Researcher: This site on a bacterial DUF2241 domain-containing protein poses a mixed chemical problem. Its largely helical surface offers small, water-avoiding side chains, many of them alanines, among acids and arginines. A nanobody must cover the nonpolar parts without stranding the charges.

The target sequence is: MAGISDLNVLLAGLRPEPDPIRYGFVTGPAARLDPIAGQALMRFVEAEGVTLILPFDDALAAGLEPIFPCRRITLAIHSSLEAVGFIARVAAVLAAEGIGCNPVAGYFHDHVFVPEDRLGDALAALKALARASGREFD

The starting nanobody is: DVQLVESGGGVVQPGGSLRLSCVASGYTVGDLILGWYRQAPGKEREKVAHILLSGSTDYADSAKGRFTISRDESKNTVYLQMNSLRPEDTAAYYCRAFNVLLGREYWGQGTLVTVSS

Predicted starting complex, target first:
């Protein structure tokens, strides 16, 4: 089924689902990272090297130097890659709470990576956004 | 639109206390992310304190242990209790609200706090 593009439907149906795993970001040359890349949530090529998002402890065990200990929140509604405004509103409410928002767009869902010590606050903010958006029809 | 009116600023000696108030109109404070910011002359505006949607409070390092943010929903008001004031706390203090539904932020006109002997 195609993803949803309607902003009001996306915001009202926003279901933030936390991942129990603690993640981190690593960088390095592909030759160093490719042996563990199959365990990554994300592999992204940059001018400086390859970026992976990995379970934090797996990165440590592999002798890597992960930064930004974080938690993933999946926005469980199926959003279209062509949707306009959805992730911007998510990022705005997190920014208003002083929470860094590191989004990754999947084929089916948007995901955000927030500092591990801010997970509860981030979930509360996203749930408040969903509730406020559902009330706009009153 | 949300309208914010600050009060409670003034001149105070080092070590003194002030309580700032911000009255919100146009929306209930429960649907707003509320905080206090300040701007000293020649400096950038900086966060002082937030009340998060979770109900938790978040403070700048310079404010921790001295300042307390709170709200009273029955009066549609957010407060900043400032204790142990120092000359470096001299600034214009602004109430800030973020409307979650509209994705918009609103600012008050500011209230001046001067800490001098």
């Amino acid at each position: 089924m195609a993803g949803i593009s309607d902003l009001n439907v996306l915001l009202a149906g926003l279901r933030p689902e936390p991942d129990p795993i603690r993640y981190g970001f690593v960088t390095g040359p592909a030759a160093r990272l490719d042996p563990i890349a199959g365990q990554a949530l994300m592999r992204f090529v940059e001018a400086e090297g390859v970026t992976l998002i990995l379970p934090f402890d797996d990165a440590l065990a592999a002798g890597l130097e992960p930064i930004f200990p974080c938690r993933r929140i999946t926005l469980a509604i199926h959003s279209s890659l062509e949707a306009v405004g959805f992730i911007a509103r998510v990022a705005a409410v997190l920014a208003a709470e002083g929470i860094g928002c590191n989004p990754v767009a999947g084929y089916f869902h948007d995901h955000v990576f927030v500092p591990e010590d801010r997970l509860g606050d981030a979930l509360a903010a996203l749930k408040a956004l969903a509730r406020a958006s559902g009330r706009e029809f009153d | 639109d949300v309208q914010l009116v600050e009060s409670g600023g003034g001149v105070v000696q080092p070590g003194g206390s002030l309580r700032l108030s911000c009255v919100a109109s146009g929306y209930t404070v429960g649907d707003l992310i509320l905080g206090w910011y300040r701007q000293a002359p020649g400096k950038e505006r900086e966060k002082v304190a937030h009340i998060l949607l979770s109900g938790s409070t978040d403070y700048a390092d310079s404010a921790k242990g001295r300042f307390t943010i709170s709200r009273d929903e029955s009066k549609n008001t957010v407060y900043l209790q400032m204790n142990s004031l120092r000359p470096e706390d001299t600034a214009a203090y602004y109430c800030r609200a973020f409307n979650v539904l509209l994705g918009r932020e609103y600012w008050g006109q500011g209230t001046l706090v001067t800490v001098s002997s």

Modeller: All structures and binding effects here come from computer prediction, not experiment. Numbering runs sequentially along each chain rather than following an antibody scheme.

In the starting design, our first reference, the binder's CDR1 loop pairs Asp31 with target Arg135 and rests Ile33 against Ala96 and Glu97. CDR2 meets target Glu97, Asp121 and nearby alanines, while CDR3 covers a mostly nonpolar stretch including Ala92, Val93 and Leu129.

Researcher: What happens with the binder substitutions Leu53Phe in CDR2 and Phe98Trp in CDR3?

Modeller: The modelled interface improves, and this candidate becomes the reference. Phe53 keeps leucine's backbone hydrogen bond to target Glu97 and its contact with Ala125 and Ala128, trading packing against Glu97 for Ala124. Trp98 covers target Ala92, Val93 and Ala96, as phenylalanine does, and binder Ser56 gains a hydrogen bond to Asp121. Broad rings plausibly suit a floor of small side chains, though neither substitution is isolated.

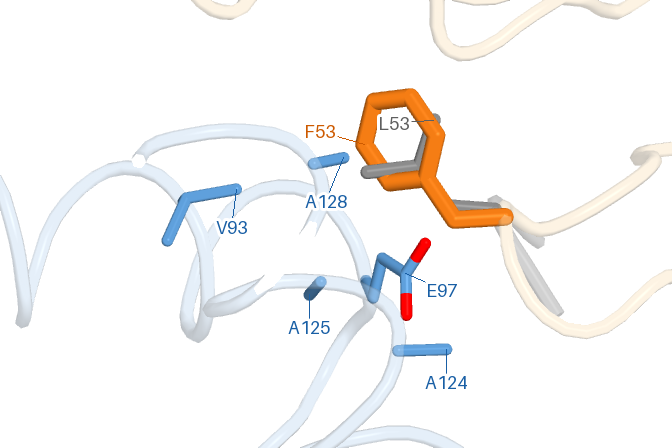
Leu53Phe near target Glu97, Ala124, Ala125 and Ala128, with the old side chain gray, the new one orange and target residues blue. The close-ups each come from a single predicted structure, whose polar contacts are dashed; the discussion ignores those that don't recur across predictions.

Researcher: And Leu52Phe with Ser54Lys, both in CDR2?

Modeller: Predicted affinity falls sharply, with no reliable placement of the nanobody. In the reference, Leu52 lies against target Glu97 and Asp121, and Ser54 hydrogen-bonds to Asp121. Lysine's charge complements an acid, but its length may not fit where a short hydroxyl does.

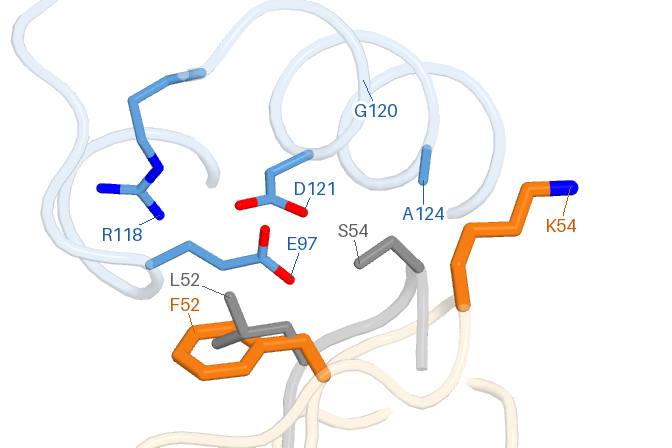
Leu52Phe and Ser54Lys overlaid on the earlier pose, near target Glu97 and Asp121.

Researcher: What about Ile33His and Leu52Lys?

Modeller: This candidate is predicted to bind far more weakly and has no dependable pose. Histidine puts a polar ring where Ile33 touches target Ala96 and Glu97, possibly spoiling that fit. Lys52 would seem to suit the neighbouring acids, so charge matching alone does not explain the result.

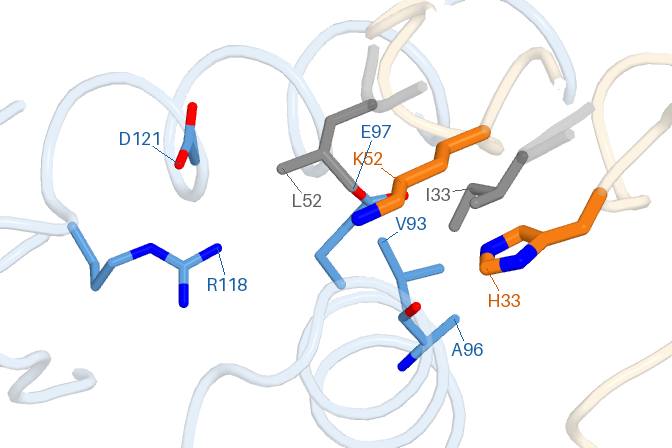
Ile33His and Leu52Lys with target Ala96, Glu97 and Asp121.

Researcher: How does Leu52Arg fare alongside Gly103Gln in CDR3?

Modeller: The pair is predicted to strengthen binding greatly, and both carry forward. Arg52 retains leucine's contacts with target Glu97 and Asp121 and adds a salt bridge to Asp121, despite approaching the positive Arg118. Gly103 has no stable partner, whereas Gln103 lies along target Arg89, hydrogen-bonding to it, backbone included. Binder Phe53 also regains Glu97, and Val100 reaches Ala128. The new polar links probably help, but their shares are unknown.

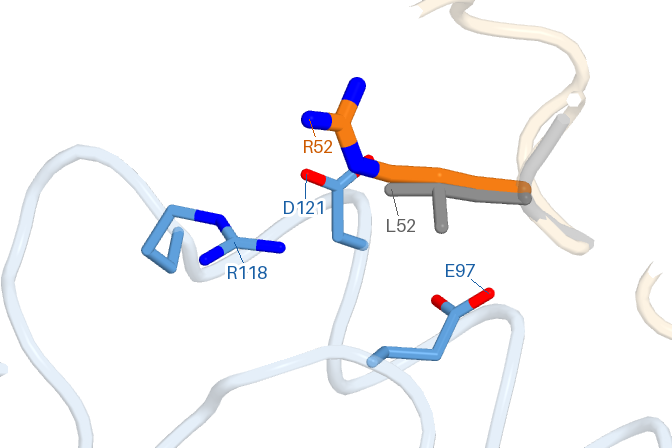
Leu52Arg among target Glu97, Arg118 and Asp121.

Researcher: Suppose we combine Asp31Asn, Ile33Val, Arg52Pro and Val100Thr?

Modeller: The modelled interface deteriorates severely, leaving no trustworthy arrangement. Asn31 lacks the charge that pairs with target Arg135, Val33 offers less bulk to Ala96, and Pro52 cannot form a salt bridge with Asp121. Thr100 brings a hydroxyl where valine meets target Val93, Ala128 and Leu129. Any of these could contribute.

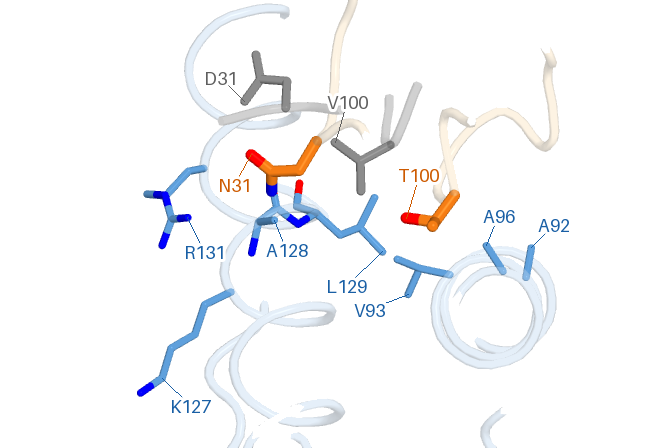
Val100Thr and Asp31Asn overlaid on the earlier pose, with target Val93, Ala128, Leu129 and Arg131.

Researcher: What do Gly30Leu and Arg52Lys do?

Modeller: Predicted binding is much weaker, and the pose is uncertain. Gly30 only grazes target Ala128, so leucine might crowd the helix or strain CDR1. Lysine preserves the charge beside target Glu97 and Asp121 but lacks arginine's flat, multiply hydrogen-bonding tip, which may matter.

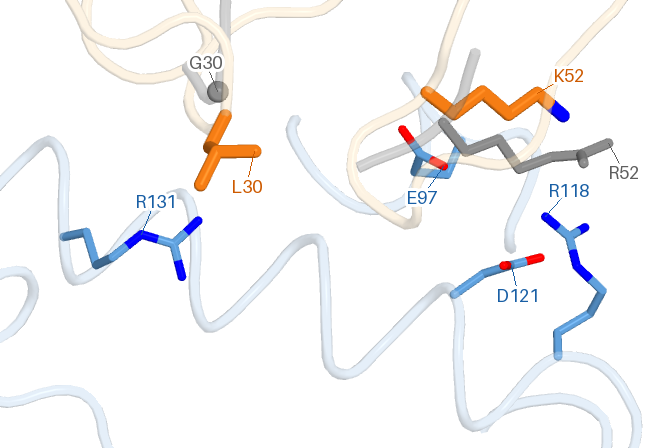
Arg52Lys and Gly30Leu with target Glu97, Asp121 and Arg131.

Researcher: And Phe53Thr together with Ser54Trp?

Modeller: Predicted affinity drops steeply, without a settled complex. Threonine is probably too small to replace Phe53 across target Ala124, Ala125 and Ala128. Tryptophan, meanwhile, puts a bulky ring where serine hydrogen-bonds to Asp121.

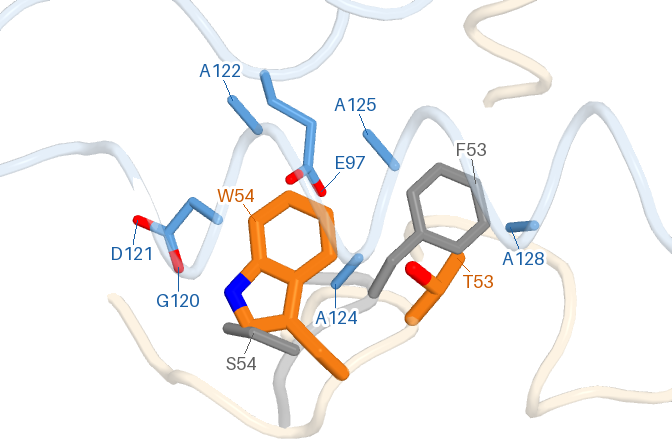
Ser54Trp and Phe53Thr overlaid on the earlier pose, near target Asp121, Ala124, Ala125 and Ala128.

Researcher: What comes of Tyr27Arg, Gly30Ser, Asp58Gly and Asn99Gly?

Modeller: This candidate is predicted to bind more tightly and becomes the reference, with all four substitutions. Tyr27 has no lasting contact, but Arg27 forms a salt bridge with target Glu136. Position 30 goes from brushing Ala128 to a backbone hydrogen bond with target Arg131, and binder Phe53 adds contact with Val93. Positions 58 and 99 have no stable target partner before or after. The CDR1 links are a plausible, though not isolated, explanation. Notably, Arg52 no longer bridges to Asp121 in this model.

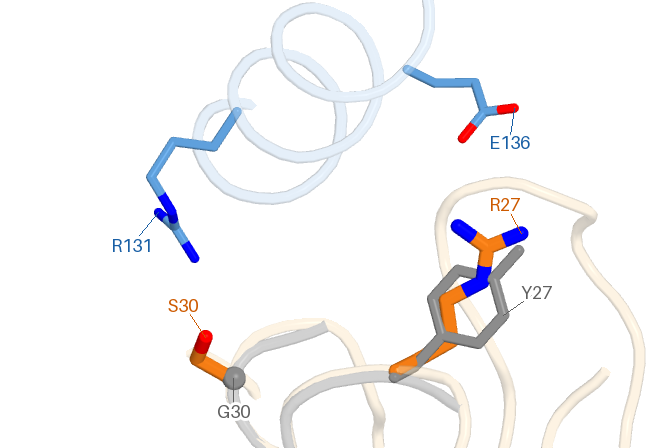
Gly30Ser and Tyr27Arg with target Arg131 and Glu136.

Researcher: How about Arg52Leu with Phe53Asp?

Modeller: They are predicted to weaken binding drastically, and no convincing pose emerges. Leucine gives up arginine's charge beside target Glu97, but it is accommodated in the starting design. Suspicion therefore leans toward Asp53, which would replace a ring with a negative charge against target Val93 and the alanines, close to the acidic Glu97.

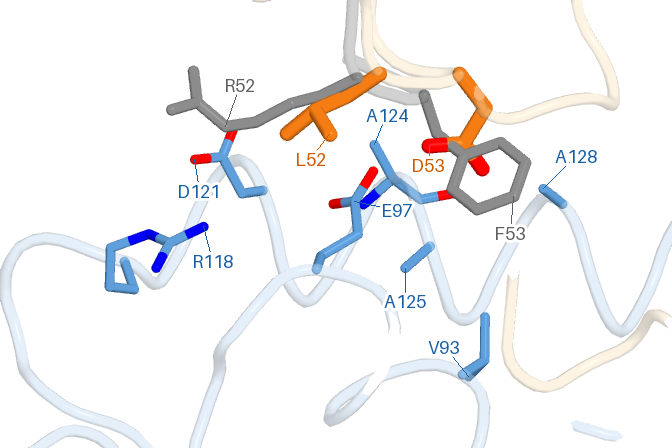
Phe53Asp and Arg52Leu overlaid on the earlier pose, with target Val93, Glu97, Ala125 and Ala128.

Researcher: Take Arg27Lys, Thr28Ser, Ser56Arg and Leu101Ser. What changes?

Modeller: The modelled interface deteriorates badly, and the nanobody's position is unresolved. Lys27 could still pair with target Glu136, and Thr28 only skims Arg135. The other substitutions look more disruptive: Arg56 replaces a compact hydrogen-bond donor to target Asp121, and Ser101 removes much of the nonpolar bulk lying against Ala132, Ser133, Glu136 and Phe137.

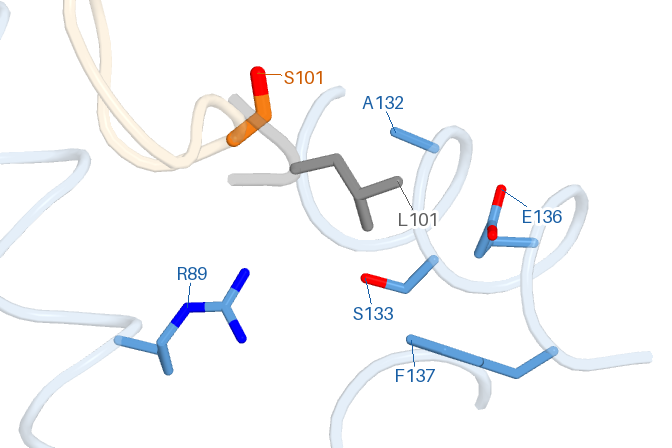
Leu101Ser overlaid on the earlier pose, beside target Ala132, Ser133, Glu136 and Phe137.

Researcher: And Arg52Gly, Ser56Arg, Trp98Phe and Gln103Asp?

Modeller: Predicted affinity falls a long way, with no credible binding geometry. Gly52 has no side chain to meet target Glu97, and Ser56 again loses its hydroxyl. Phe98 restores the starting ring over Ala92, Val93 and Ala96. Asp103 could attract target Arg89, but its shorter side chain cannot donate hydrogen bonds as glutamine's can. The causes cannot be separated.

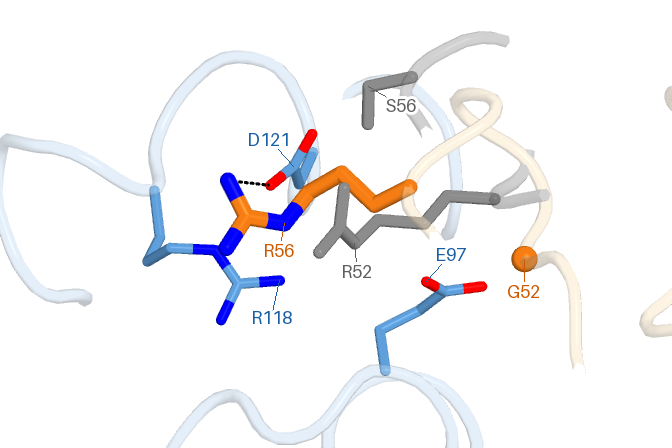
Ser56Arg and Arg52Gly near target Glu97, Arg118 and Asp121.

Researcher: What is the effect of Phe53Ile and Leu101Gln?

Modeller: Much weaker binding is predicted, with the docking left in doubt. Isoleucine remains nonpolar but branches near the backbone, so it may cover the target's alanines less well than phenylalanine or leucine. Gln101 puts a polar amide where leucine nestles against target Ala132 and Phe137.

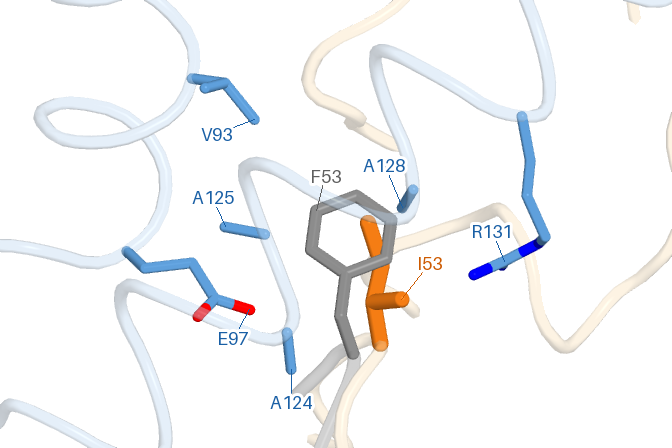
Phe53Ile overlaid on the earlier pose, with target Val93, Ala124, Ala125 and Ala128.

Researcher: What if Ile33Val is paired with Arg52Gly?

Modeller: The modelled interface deteriorates greatly and yields no firm pose. Both reference side chains touch target Glu97, and Ile33 also meets Ala96. Shrinking them together may leave a hollow there, and glycine could also loosen CDR2.

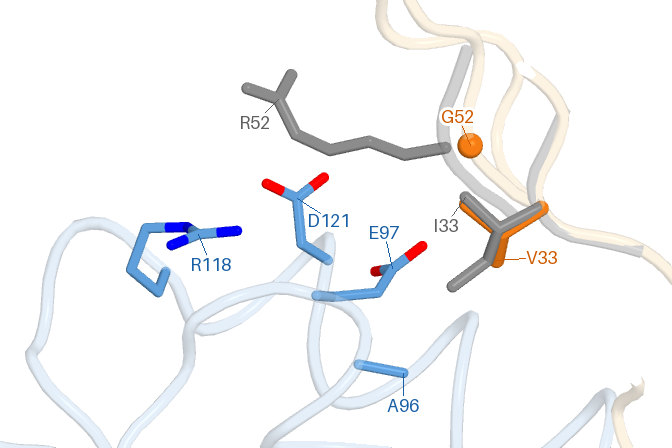
Ile33Val and Arg52Gly overlaid on the earlier pose, near target Ala96 and Glu97.

Researcher: How do Phe53Arg and Ser56His compare with the reference?

Modeller: They are predicted to weaken binding substantially, and the placement is unreliable. Arg53 would bring charge onto the nonpolar patch around target Val93, Ala125 and Ala128. Histidine can hydrogen-bond, but its ring may not reproduce serine's approach to target Asp121.

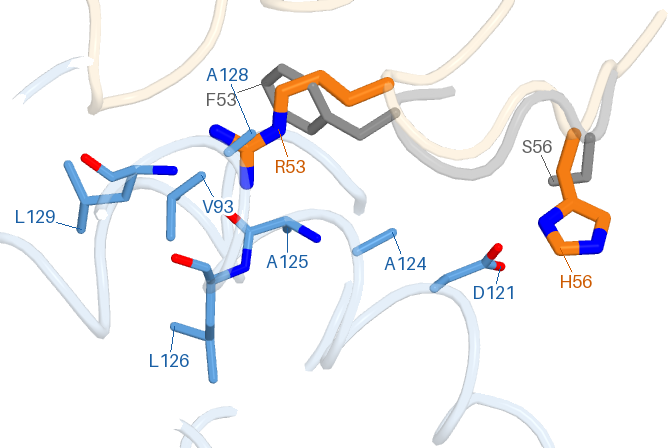
Phe53Arg and Ser56His overlaid on the earlier pose, with target Val93, Asp121, Ala125 and Ala128.

Researcher: And Thr28Asp, Asp31Gln, Val100Phe and Gln103Tyr?

Modeller: Predicted affinity falls heavily, without a well-defined complex. Gln31 forfeits the salt bridge to target Arg135, and Asp28, at a position that scarcely reaches that arginine, may not compensate. Phe100 could overfill valine's space by target Val93 and Leu129, while Tyr103 replaces the amide that engages Arg89.

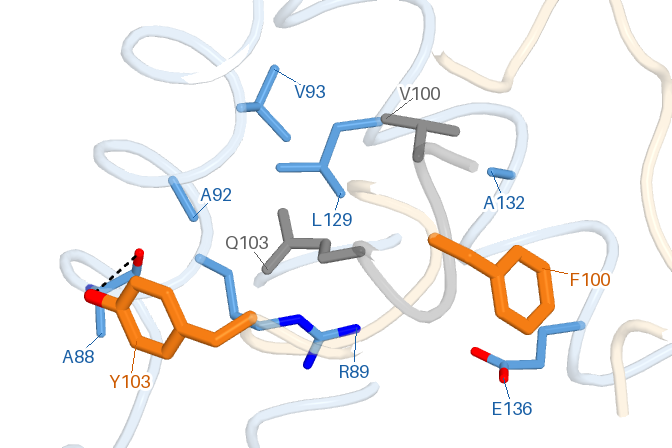
Val100Phe and Gln103Tyr near target Arg89, Val93 and Leu129.

Researcher: Which design comes out best overall?

Modeller: The one carrying Tyr27Arg, Gly30Ser, Leu52Arg, Leu53Phe, Asp58Gly, Phe98Trp, Asn99Gly and Gly103Gln. It is predicted to bind far more tightly than the start, with a confidently modelled interface.

Its sequence is: DVQLVESGGGVVQPGGSLRLSCVASGRTVSDLILGWYRQAPGKEREKVAHIRFSGSTGYADSAKGRFTISRDESKNTVYLQMNSLRPEDTAAYYCRAWGVLLQREYWGQGTLVTVSS

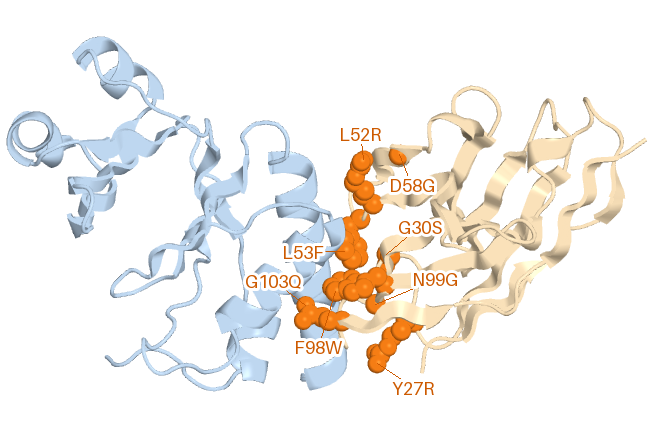
The whole final complex, with the target pale blue, the binder pale orange and side chains that differ from the start as orange spheres.

Researcher: So what does this target want from a binder?

Modeller: The predictions favor fitted nonpolar contacts bordered by polar partners, although every candidate changes several positions, so individual preferences are inferences. Binder Phe53 and Trp98 spread rings over the target's alanines and Val93. Ile33, Val100 and Leu101 supply aliphatic bulk beside target Ala96, Leu129 and Phe137, respectively.

Around them, the predictions favor Arg27 opposite target Glu136, Asp31 opposite Arg135, Arg52 against Glu97 and the Gln103 amide at Arg89. Small serines suit positions 54 and 56, beside target Asp121, and position 30, by Arg131.

They argue against polar or charged replacements on the nonpolar patches, enlarging those serines or Val100, trimming positions 33 and 52, and removing Asp31's charge. An opposite charge nearby does not appear sufficient: the side chain's length and shape must also fit.